# Redesigning a nanobody against a putative Sm-like protein

The target is a putative snRNP Sm-like protein from Desulfurococcaceae; the sequence shown may be one domain of it. The binder is a nanobody of 114 residues. Each is numbered sequentially along its chain.

Target sequence: MSSTTPETAHKVLAESLGQIVLVRLRGGKSLRGRLKSYDMHLNIVLDDAEEELEDGTRRRLGTVLIRGENVVMLSPIQ

Starting binder sequence: DVQLQESGGGLVQAGGSLRLSCAASGSISNAWSMGWWRQAPGKEREFVARIGAWGDIYLADSVKGRFTISIDSAENTLALQMNRLKPEDTAVYYCFARGASDYWGQGTQVTVSS

Computed backbone of the complex, before any changes:
């Protein structure tokens, strides 16, 4: 039985595993990558991560670990 | 698939204005960025403007103060308002959306006569 509708980051992250996500970091940077894993502190690992530069070009970062304290927002993208 | 269709290009005298629109079909909600690039004859395609998923706006130095980019989410369209146009703004302007893939429009010609 579950009547609870949790409003937690864990639910969003669980639903996003294996998907391409957009992550906004403190300091204004955004990354796009495949969500490989996460933990309870919102530390996340992205595969095939990319950064969009100001001129619209992309810089490949590969696999990255992002400390949860630096994550401002995470969203699955199509 | 996302399809992008530009409109609003044309011939204008220097100092004039044009407003480009880009209608999108499909799901471009949460796109990483949307924007405009342009290509003049014999040159490489160059960045003009983009707006990110969280509203951050970036403009090329050559158009700052003259061009404004905006999104109408109700109409699912991207707009580029171009003021104080110069002959060097003459180019094909391409709508661009970056999500899980990169999507390009077909381009619209802007010609600025001196």
């Amino acid at each position: 039985m579950s009547s609870t509708t949790p409003e937690t980051a864990h639910k969003v992250l669980a639903e996003s595993l294996g998907q391409i996500v957009l992550v906004r970091l403190r300091g204004g940077k955004s990354l796009r990558g495949r969500l490989k894993s996460y933990d309870m502190h919102l530390n996340i690992v992205l595969d095939d991560a990319e950064e969009e530069l100001e001129d619209g070009t992309r810089r490949r970062l590969g696999t990255v670990l992002i400390r949860g304290e630096n994550v401002v927002m995470l969203s699955p993208i199509q | 698939d996302v399809q992008l269709q530009e409109s609003g290009g044309g011939l204008v005298q220097a100092g004039g204005s044009l407003r480009l629109s880009c209608a999108a079909s499909g799901s471009i909600s949460n796109a990483w960025s949307m924007g405009w690039w342009r290509q003049a004859p014999g040159k490489e395609r160059e960045f003009v403007a983009r707006i990110g998923a969280w509203g951050d706006i970036y403009l090329a130095d050559s158009v700052k103060g003259r061009f404004t980019i905006s999104i109408d989410s109700a109409e699912n369209t991207l707009a580029l308002q171009m003021n104080r146009l110069k002959p060097e703004d003459t180019a094909v302007y391409y709508c661009f959306a970056r999500g899980a893939s990169d999507y390009w429009g077909q381009g619209t010609q802007v010609t600025v006569s001196s």

Every structure and every binding effect described here is computed, not measured.

## The site

The target surface is mostly strand, with a few loop residues at its edge. It mixes three kinds of chemistry: an acidic stretch (Glu50, Glu51, Glu52, Glu54, Asp55), basic side chains (Arg24, Arg32, Arg58), and a nonpolar area that includes Ile20, Leu22 and Ile77.

In the starting model, the binder's CDR1 lays Trp32 across the strands, and Ser33 hydrogen-bonds to target Glu52. In CDR2, Arg50 forms a salt bridge with that same glutamate, while Trp54 covers target Leu22, Arg24 and Met73. CDR3 brings Arg98, Gly99, Ala100 and Asp102 to the target. Each round below is compared with the baseline, the best design so far.

## Round 1: N30F + W32L + D56Y

N30F + W32L + D56Y likely disfavors complex formation, by a large margin, so the baseline stays as it is. Before the swap, binder Trp32 packs against target Leu22, Ser30, Leu31, Arg32 and Glu50 to Glu52, while Asn30 and Asp56 make only slight contact with Ile77 and Arg24. Afterwards the model gives no trustworthy placement, so new contacts can't be read. Leucine offers less surface than tryptophan and no aromatic ring, which may contribute, but the three swaps aren't separated.

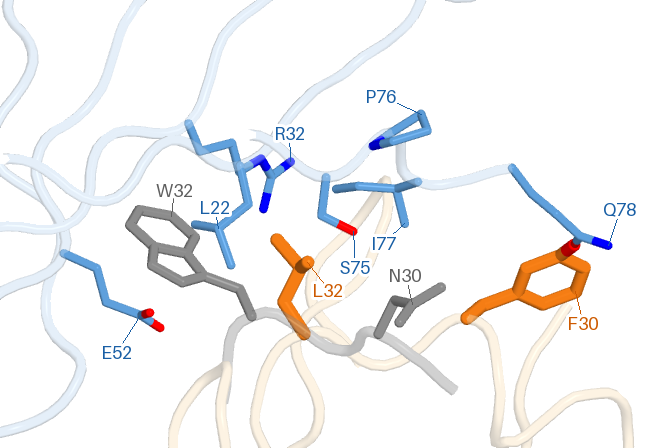
W32L and N30F near target residues Leu22, Arg32, Glu52 and Ile77, with old side chains gray, new ones orange and the target's residues blue. Only one of the repeated predictions is pictured each time, with dashes for its possible hydrogen bonds; the text goes by what most predictions agree on, which may be fewer bonds.

## Round 2: R98Y + G99S

Once the R98Y + G99S variant is adopted, the binder is predicted to bind the target much more tightly, and both swaps enter the baseline. Binder Arg98 had a salt bridge with target Glu52 and a hydrogen bond to the backbone of Gly56, but it also sat near the like charges of Arg32 and Arg58. Tyr98 gives up those polar contacts and keeps the packing on Arg58. Ser99 retains the backbone hydrogen bond to Arg32 that Gly99 made. Relief from the charge repulsion is a plausible reason.

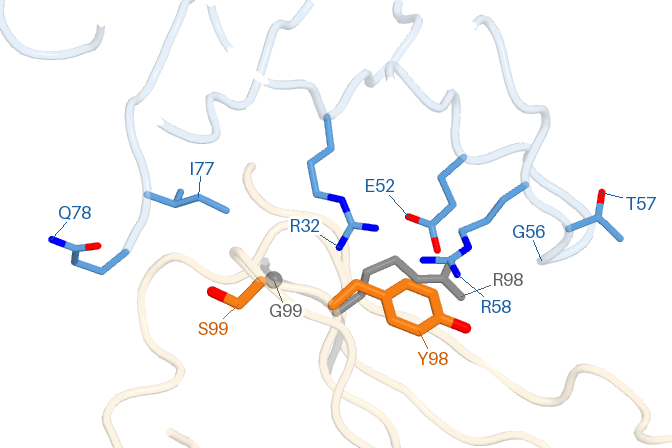
R98Y and G99S in CDR3, with target residues Arg32, Glu52, Gly56 and Arg58.

## Round 3: G52N + I57K + A100V

It is G52N + I57K + A100V that is being evaluated, and the resulting binder is predicted to be a tighter binder of the target than the baseline, by a clear margin. All three swaps carry forward. In CDR2, Asn52 only grazes target Arg24, and residue 57 has no steady contact before or after. In CDR3, Ala100 packed on target Ile20 and Ile77; Val100 packs on Ile77. Valine's larger nonpolar side chain probably suits this area, though the gain belongs to the set.

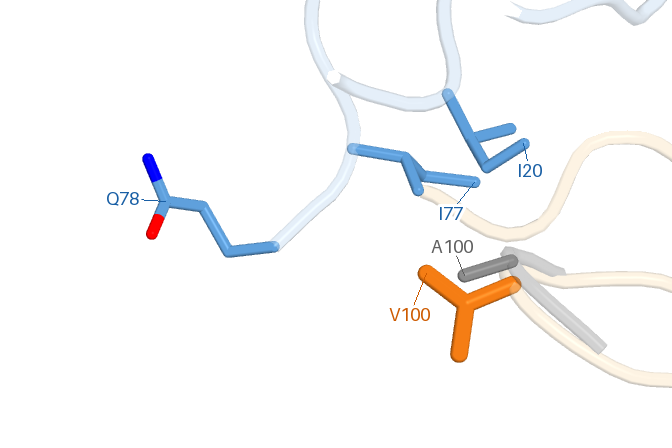
A100V beside target residues Ile20, Ile77 and Gln78.

## Round 4: Y58N + S99T

Mutant Y58N + S99T is classified, by prediction, as affinity-enhancing; the gain is clear, and both swaps join the baseline. Binder Asn58 still packs on target Glu54, as Tyr58 did, and Thr99 keeps the backbone hydrogen bond to Arg32. Elsewhere, Trp54 gains a hydrogen bond to target Ser30 and Val100 regains Ile20, while Trp32 loses its packing on Arg58. The direct contacts of the two swapped residues hardly change, so they don't explain the improvement.

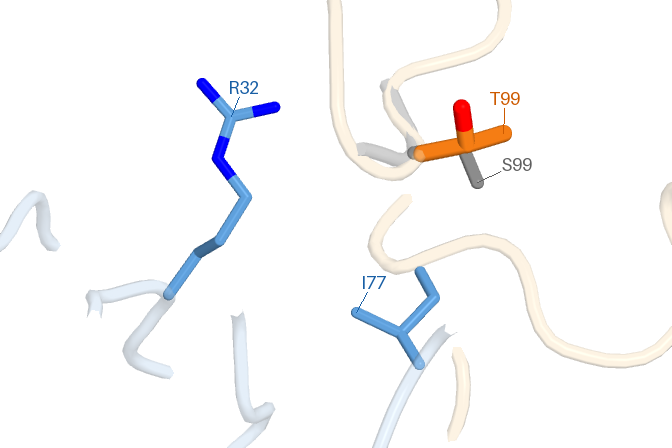
S99T in CDR3, with target residues Arg32 and Ile77.

## Round 5: A31L + S33D

A31L + S33D likely disfavors complex formation, and strongly; neither swap is kept. In the baseline, binder Ala31 lightly touches target Leu22 and Ser33 hydrogen-bonds to Glu52. The variant's pose is too uncertain to read. Aspartate would put a negative charge where serine meets a glutamate, and repulsion there is a reasonable suspicion.

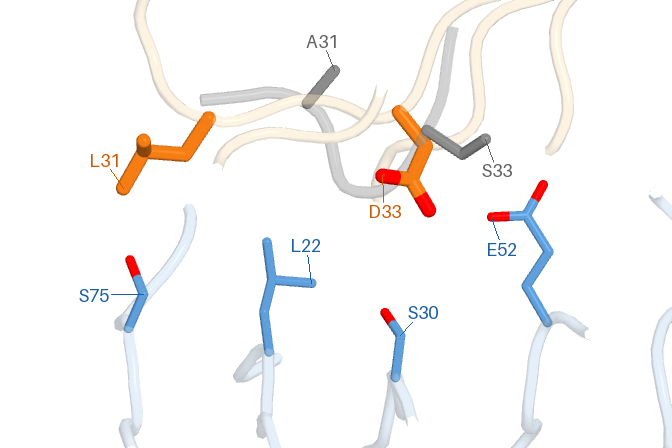
S33D and A31L laid onto the earlier design's pose, with target residues Leu22, Ser30, Glu52 and Ser75.

## Round 6: N58T + Y98N

With the N58T + Y98N variant in place, the binder is predicted to bind the target far more loosely, so the baseline is unchanged. Binder Thr58 still packs on target Glu54 and adds a hydrogen bond to its backbone. Asn98 trades Tyr98's packing on Arg58 for a hydrogen bond to Arg32, and Trp32 now packs on Arg58 instead. Asparagine lacks tyrosine's aromatic surface, which may matter more than the added hydrogen bonds.

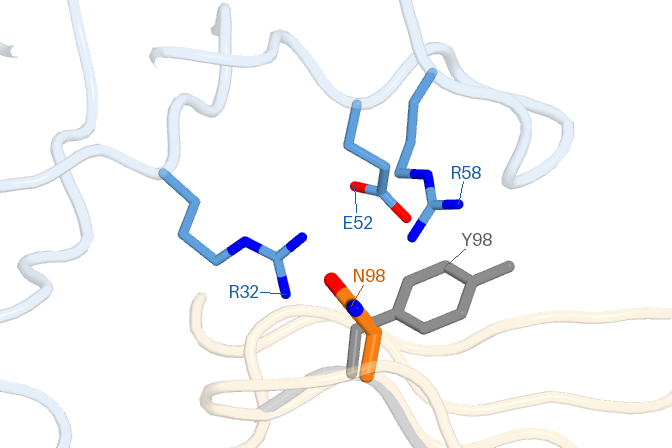
Y98N near target residues Arg32, Glu52 and Arg58.

## Round 7: W32K + S33H + R50Q

It is W32K + S33H + R50Q that is being evaluated, and the resulting binder is predicted to be a much looser binder of the target than the baseline, which stands. Three contact residues change together: Trp32, with its broad packing and a hydrogen bond to target Ser30; Ser33, hydrogen-bonded to Glu52; and Arg50, in a salt bridge with Glu52. No dependable pose replaces them. Glutamine is uncharged and cannot keep that salt bridge, one likely cost among several.

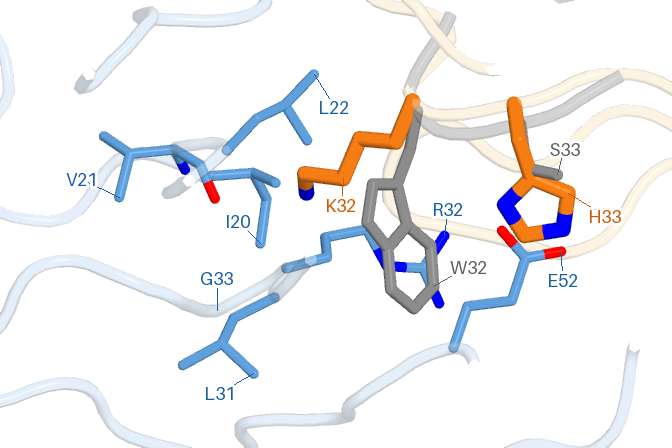
W32K and S33H laid onto the earlier design's pose, with target residues Leu22, Leu31, Arg32 and Glu52.

## Round 8: N52R + V100Y

Mutant N52R + V100Y is classified, by prediction, as strongly affinity-reducing, and the baseline holds. On paper the contacts look richer. Binder Arg52 gains a salt bridge with target Glu52 and hydrogen bonds to the backbone of Gly28 and Glu52; Tyr100 reaches Leu22 and Pro76 and hydrogen-bonds to Ser75. But the whole pose shifts, and Trp32 exchanges Ser30, Leu31 and Arg32 for Val23, Arg24 and Met73. The bulk of the new side chains may force that move.

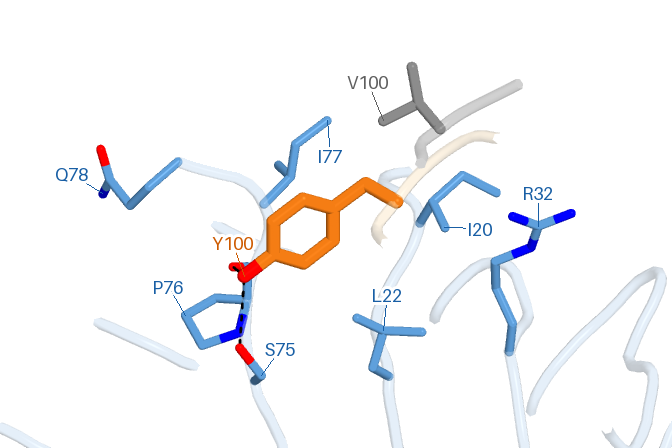
V100Y with target residues Ile20, Leu22, Ser75, Pro76 and Ile77.

## Round 9: S33Y + Y98H

S33Y + Y98H likely disfavors complex formation, again by a wide margin, and is set aside. Binder Ser33 starts with its hydrogen bond to target Glu52, and Tyr98 with its packing on Arg58. The model can't place the variant reliably. Tyrosine is much larger than serine, so crowding at position 33 is possible, but histidine at 98 could equally be at fault.

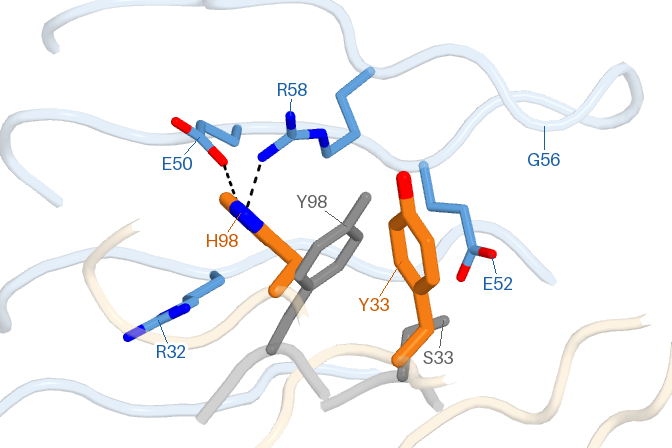
Y98H and S33Y, with target residues Arg32, Glu52, Gly56 and Arg58.

## Round 10: N52P + N58Y + S101G

With the N52P + N58Y + S101G variant in place, the binder is predicted to bind the target far more loosely; the baseline remains. Binder Pro52 loses Asn52's faint contact with target Ser30 and Glu52. Tyr58 packs on Asp55 as well as Glu54, and Gly101 gains a backbone hydrogen bond to Arg32. Against this, Trp54 loses its hydrogen bond to Ser30 and Asp56 its salt bridge with Arg24. Losing that charge pair may outweigh the gains.

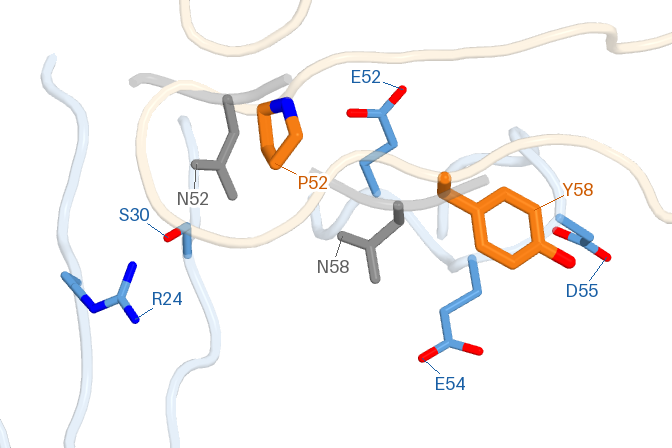
N58Y and N52P in CDR2, with target residues Arg24, Ser30, Glu52, Glu54 and Asp55.

## Round 11: Y98V + S101M

It is Y98V + S101M that is being evaluated, and the resulting binder is predicted to be a much looser binder of the target than the baseline, so neither swap is kept. Binder Val98 still packs on target Arg58, and Met101 touches Arg32 as slightly as Ser101 did. Asp102, though unchanged, loses its salt bridge with Arg32. Valine's smaller, non-aromatic side chain is probably a weaker partner for Arg58.

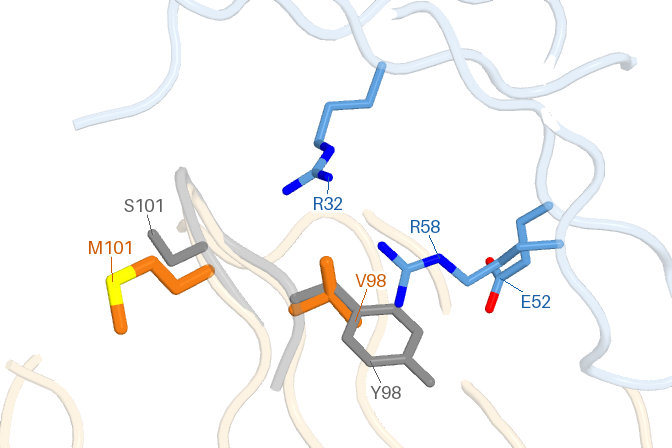
Y98V and S101M, with target residues Arg32, Glu52 and Arg58.

## Round 12: Y98I + V100L

Mutant Y98I + V100L is classified, by prediction, as affinity-reducing, clearly but less severely than the round before, and the baseline is retained. Binder Ile98 keeps packing on target Arg58. Leu100 holds Ile20 and Ile77 but loses Gln78, and Asp102 again loses its salt bridge with Arg32. The missing aromatic ring at 98 may explain part of this; leucine's share is unknown.

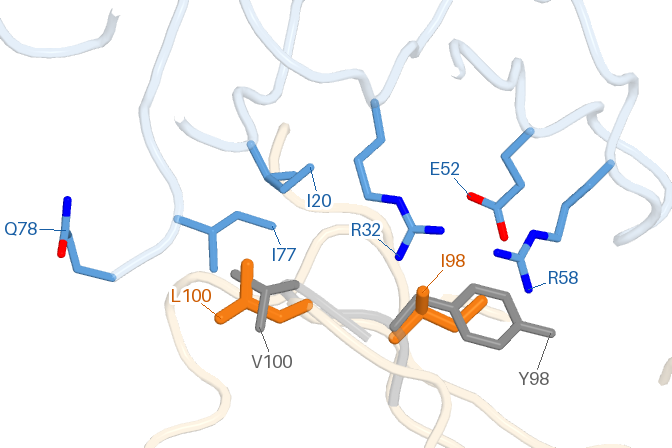
V100L and Y98I, with target residues Ile20, Arg32, Arg58, Ile77 and Gln78.

## Round 13: S33D + N58S

S33D + N58S likely disfavors complex formation, by a large margin, and is not carried forward. Binder Ser33 gives up a hydrogen bond to target Glu52, and Asn58 its packing on Glu54, with no reliable pose to show what follows. S33D has now fared badly with two different partners, which fits repulsion between aspartate and Glu52 without proving it.

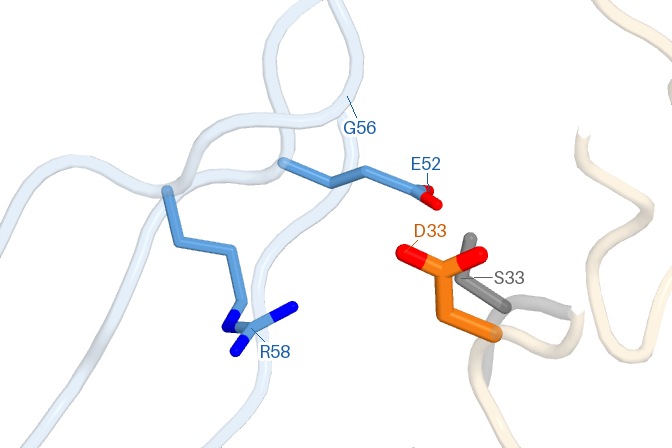
S33D, with target residues Glu52, Gly56 and Arg58.

## Round 14: N58Y + Y98R + T99S

With the N58Y + Y98R + T99S variant in place, the binder is predicted to bind the target far more loosely, and the baseline stays. Binder Arg98 recovers the salt bridge with target Glu52 and the hydrogen bond to the backbone of Gly56, but again sits near the like charge of Arg58. Tyr58 still packs on Glu54, and Ser99 keeps the backbone hydrogen bond to Arg32. The renewed repulsion at Arg58 is the likeliest cost.

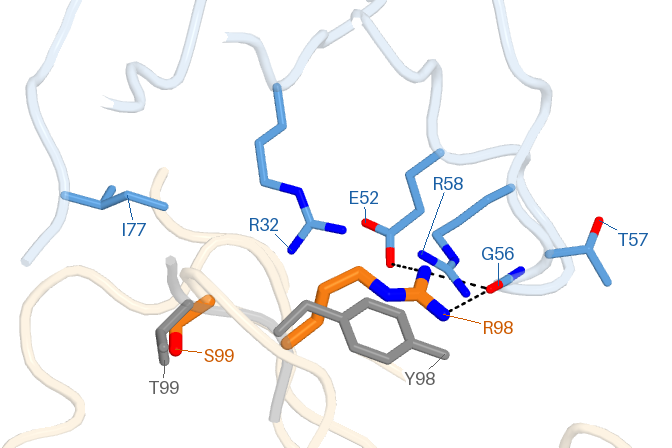
Y98R and T99S, with target residues Arg32, Glu52, Gly56 and Arg58.

## Round 15: R50D + D56H + V100T

It is R50D + D56H + V100T that is being evaluated, and the resulting binder is predicted to be a much looser binder of the target than the baseline, which is kept. The swaps remove binder Arg50's salt bridge with target Glu52, Asp56's salt bridge with Arg24, and Val100's packing on Ile20, Ile77 and Gln78. The new pose is not credible enough to read. Aspartate at 50 reverses the charge facing Glu52, a likely contributor.

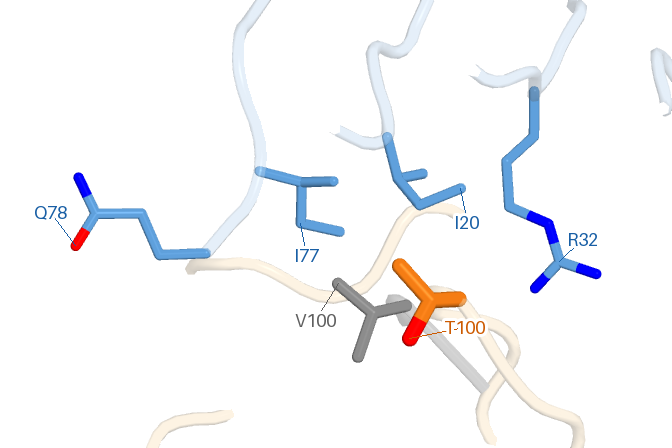
V100T laid onto the earlier design's pose, with target residues Ile20, Arg32, Ile77 and Gln78.

## Round 16: N58Y + Y98R

Mutant N58Y + Y98R is classified, by prediction, as strongly affinity-reducing, and the baseline is unchanged. Binder Arg98 makes the same contacts with target Glu52, Gly56 and Arg58 as in round 14, while Asp102 loses its salt bridge with Arg32. Because Thr99 is untouched here, T99S isn't needed for the loss. Like charge near Arg58 remains the simplest explanation, though N58Y is present both times.

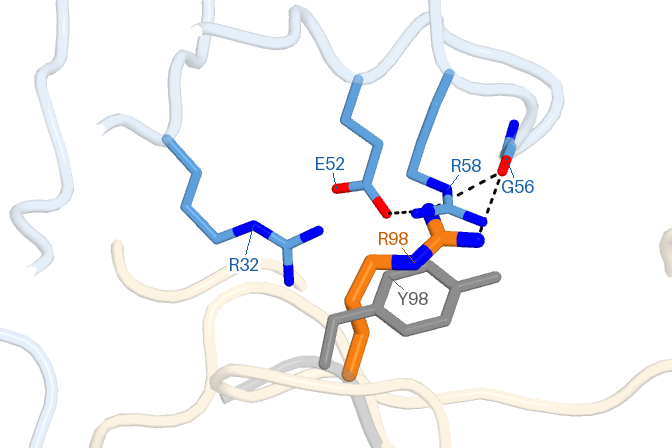
Y98R, with target residues Arg32, Glu52, Gly56 and Arg58.

## The best design

The best design is the baseline set in round 4. It carries G52N, I57K, Y58N, R98Y, G99T and A100V relative to the start, and is predicted to bind far better than that start.

Best binder sequence: DVQLQESGGGLVQAGGSLRLSCAASGSISNAWSMGWWRQAPGKEREFVARINAWGDKNLADSVKGRFTISIDSAENTLALQMNRLKPEDTAVYYCFAYTVSDYWGQGTQVTVSS

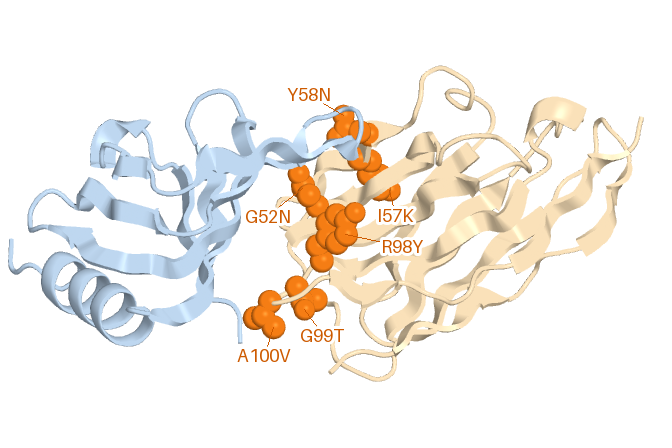
The whole final complex, with the target pale blue, the binder pale orange and the side chains that differ from the start shown as orange spheres.

## What this target wants from a binder

The predictions favor a broad aromatic side chain at binder position 32, where tryptophan spans target Leu22 to Glu52; leucine and lysine both appear in losing sets. They favor a small, neutral, polar residue at 33 beside Glu52. Aspartate, histidine and tyrosine there all accompany large losses. At 50, a positive charge suits Glu52, and at 56 a negative one suits Arg24, though neither position was tested alone.

At 98, tyrosine against target Arg58 is the best choice seen. Arginine brings like charge, and asparagine, histidine, valine and isoleucine all sit in losing variants. At 100, a mid-sized nonpolar residue such as valine fits near Ile20 and Ile77; threonine, leucine and tyrosine fared worse in combination. Position 99 keeps its backbone hydrogen bond to Arg32 as glycine, serine or threonine. Asparagine at 58 belongs to the best design, but its contacts don't say why.

The things to avoid are negative charge near Glu52, positive charge near Arg58, and bulk that shifts the pose. Round 8 adds a caution: more contacts do not guarantee a better predicted binder. Most swaps were tested in groups, so these preferences are best treated as hypotheses to test one at a time.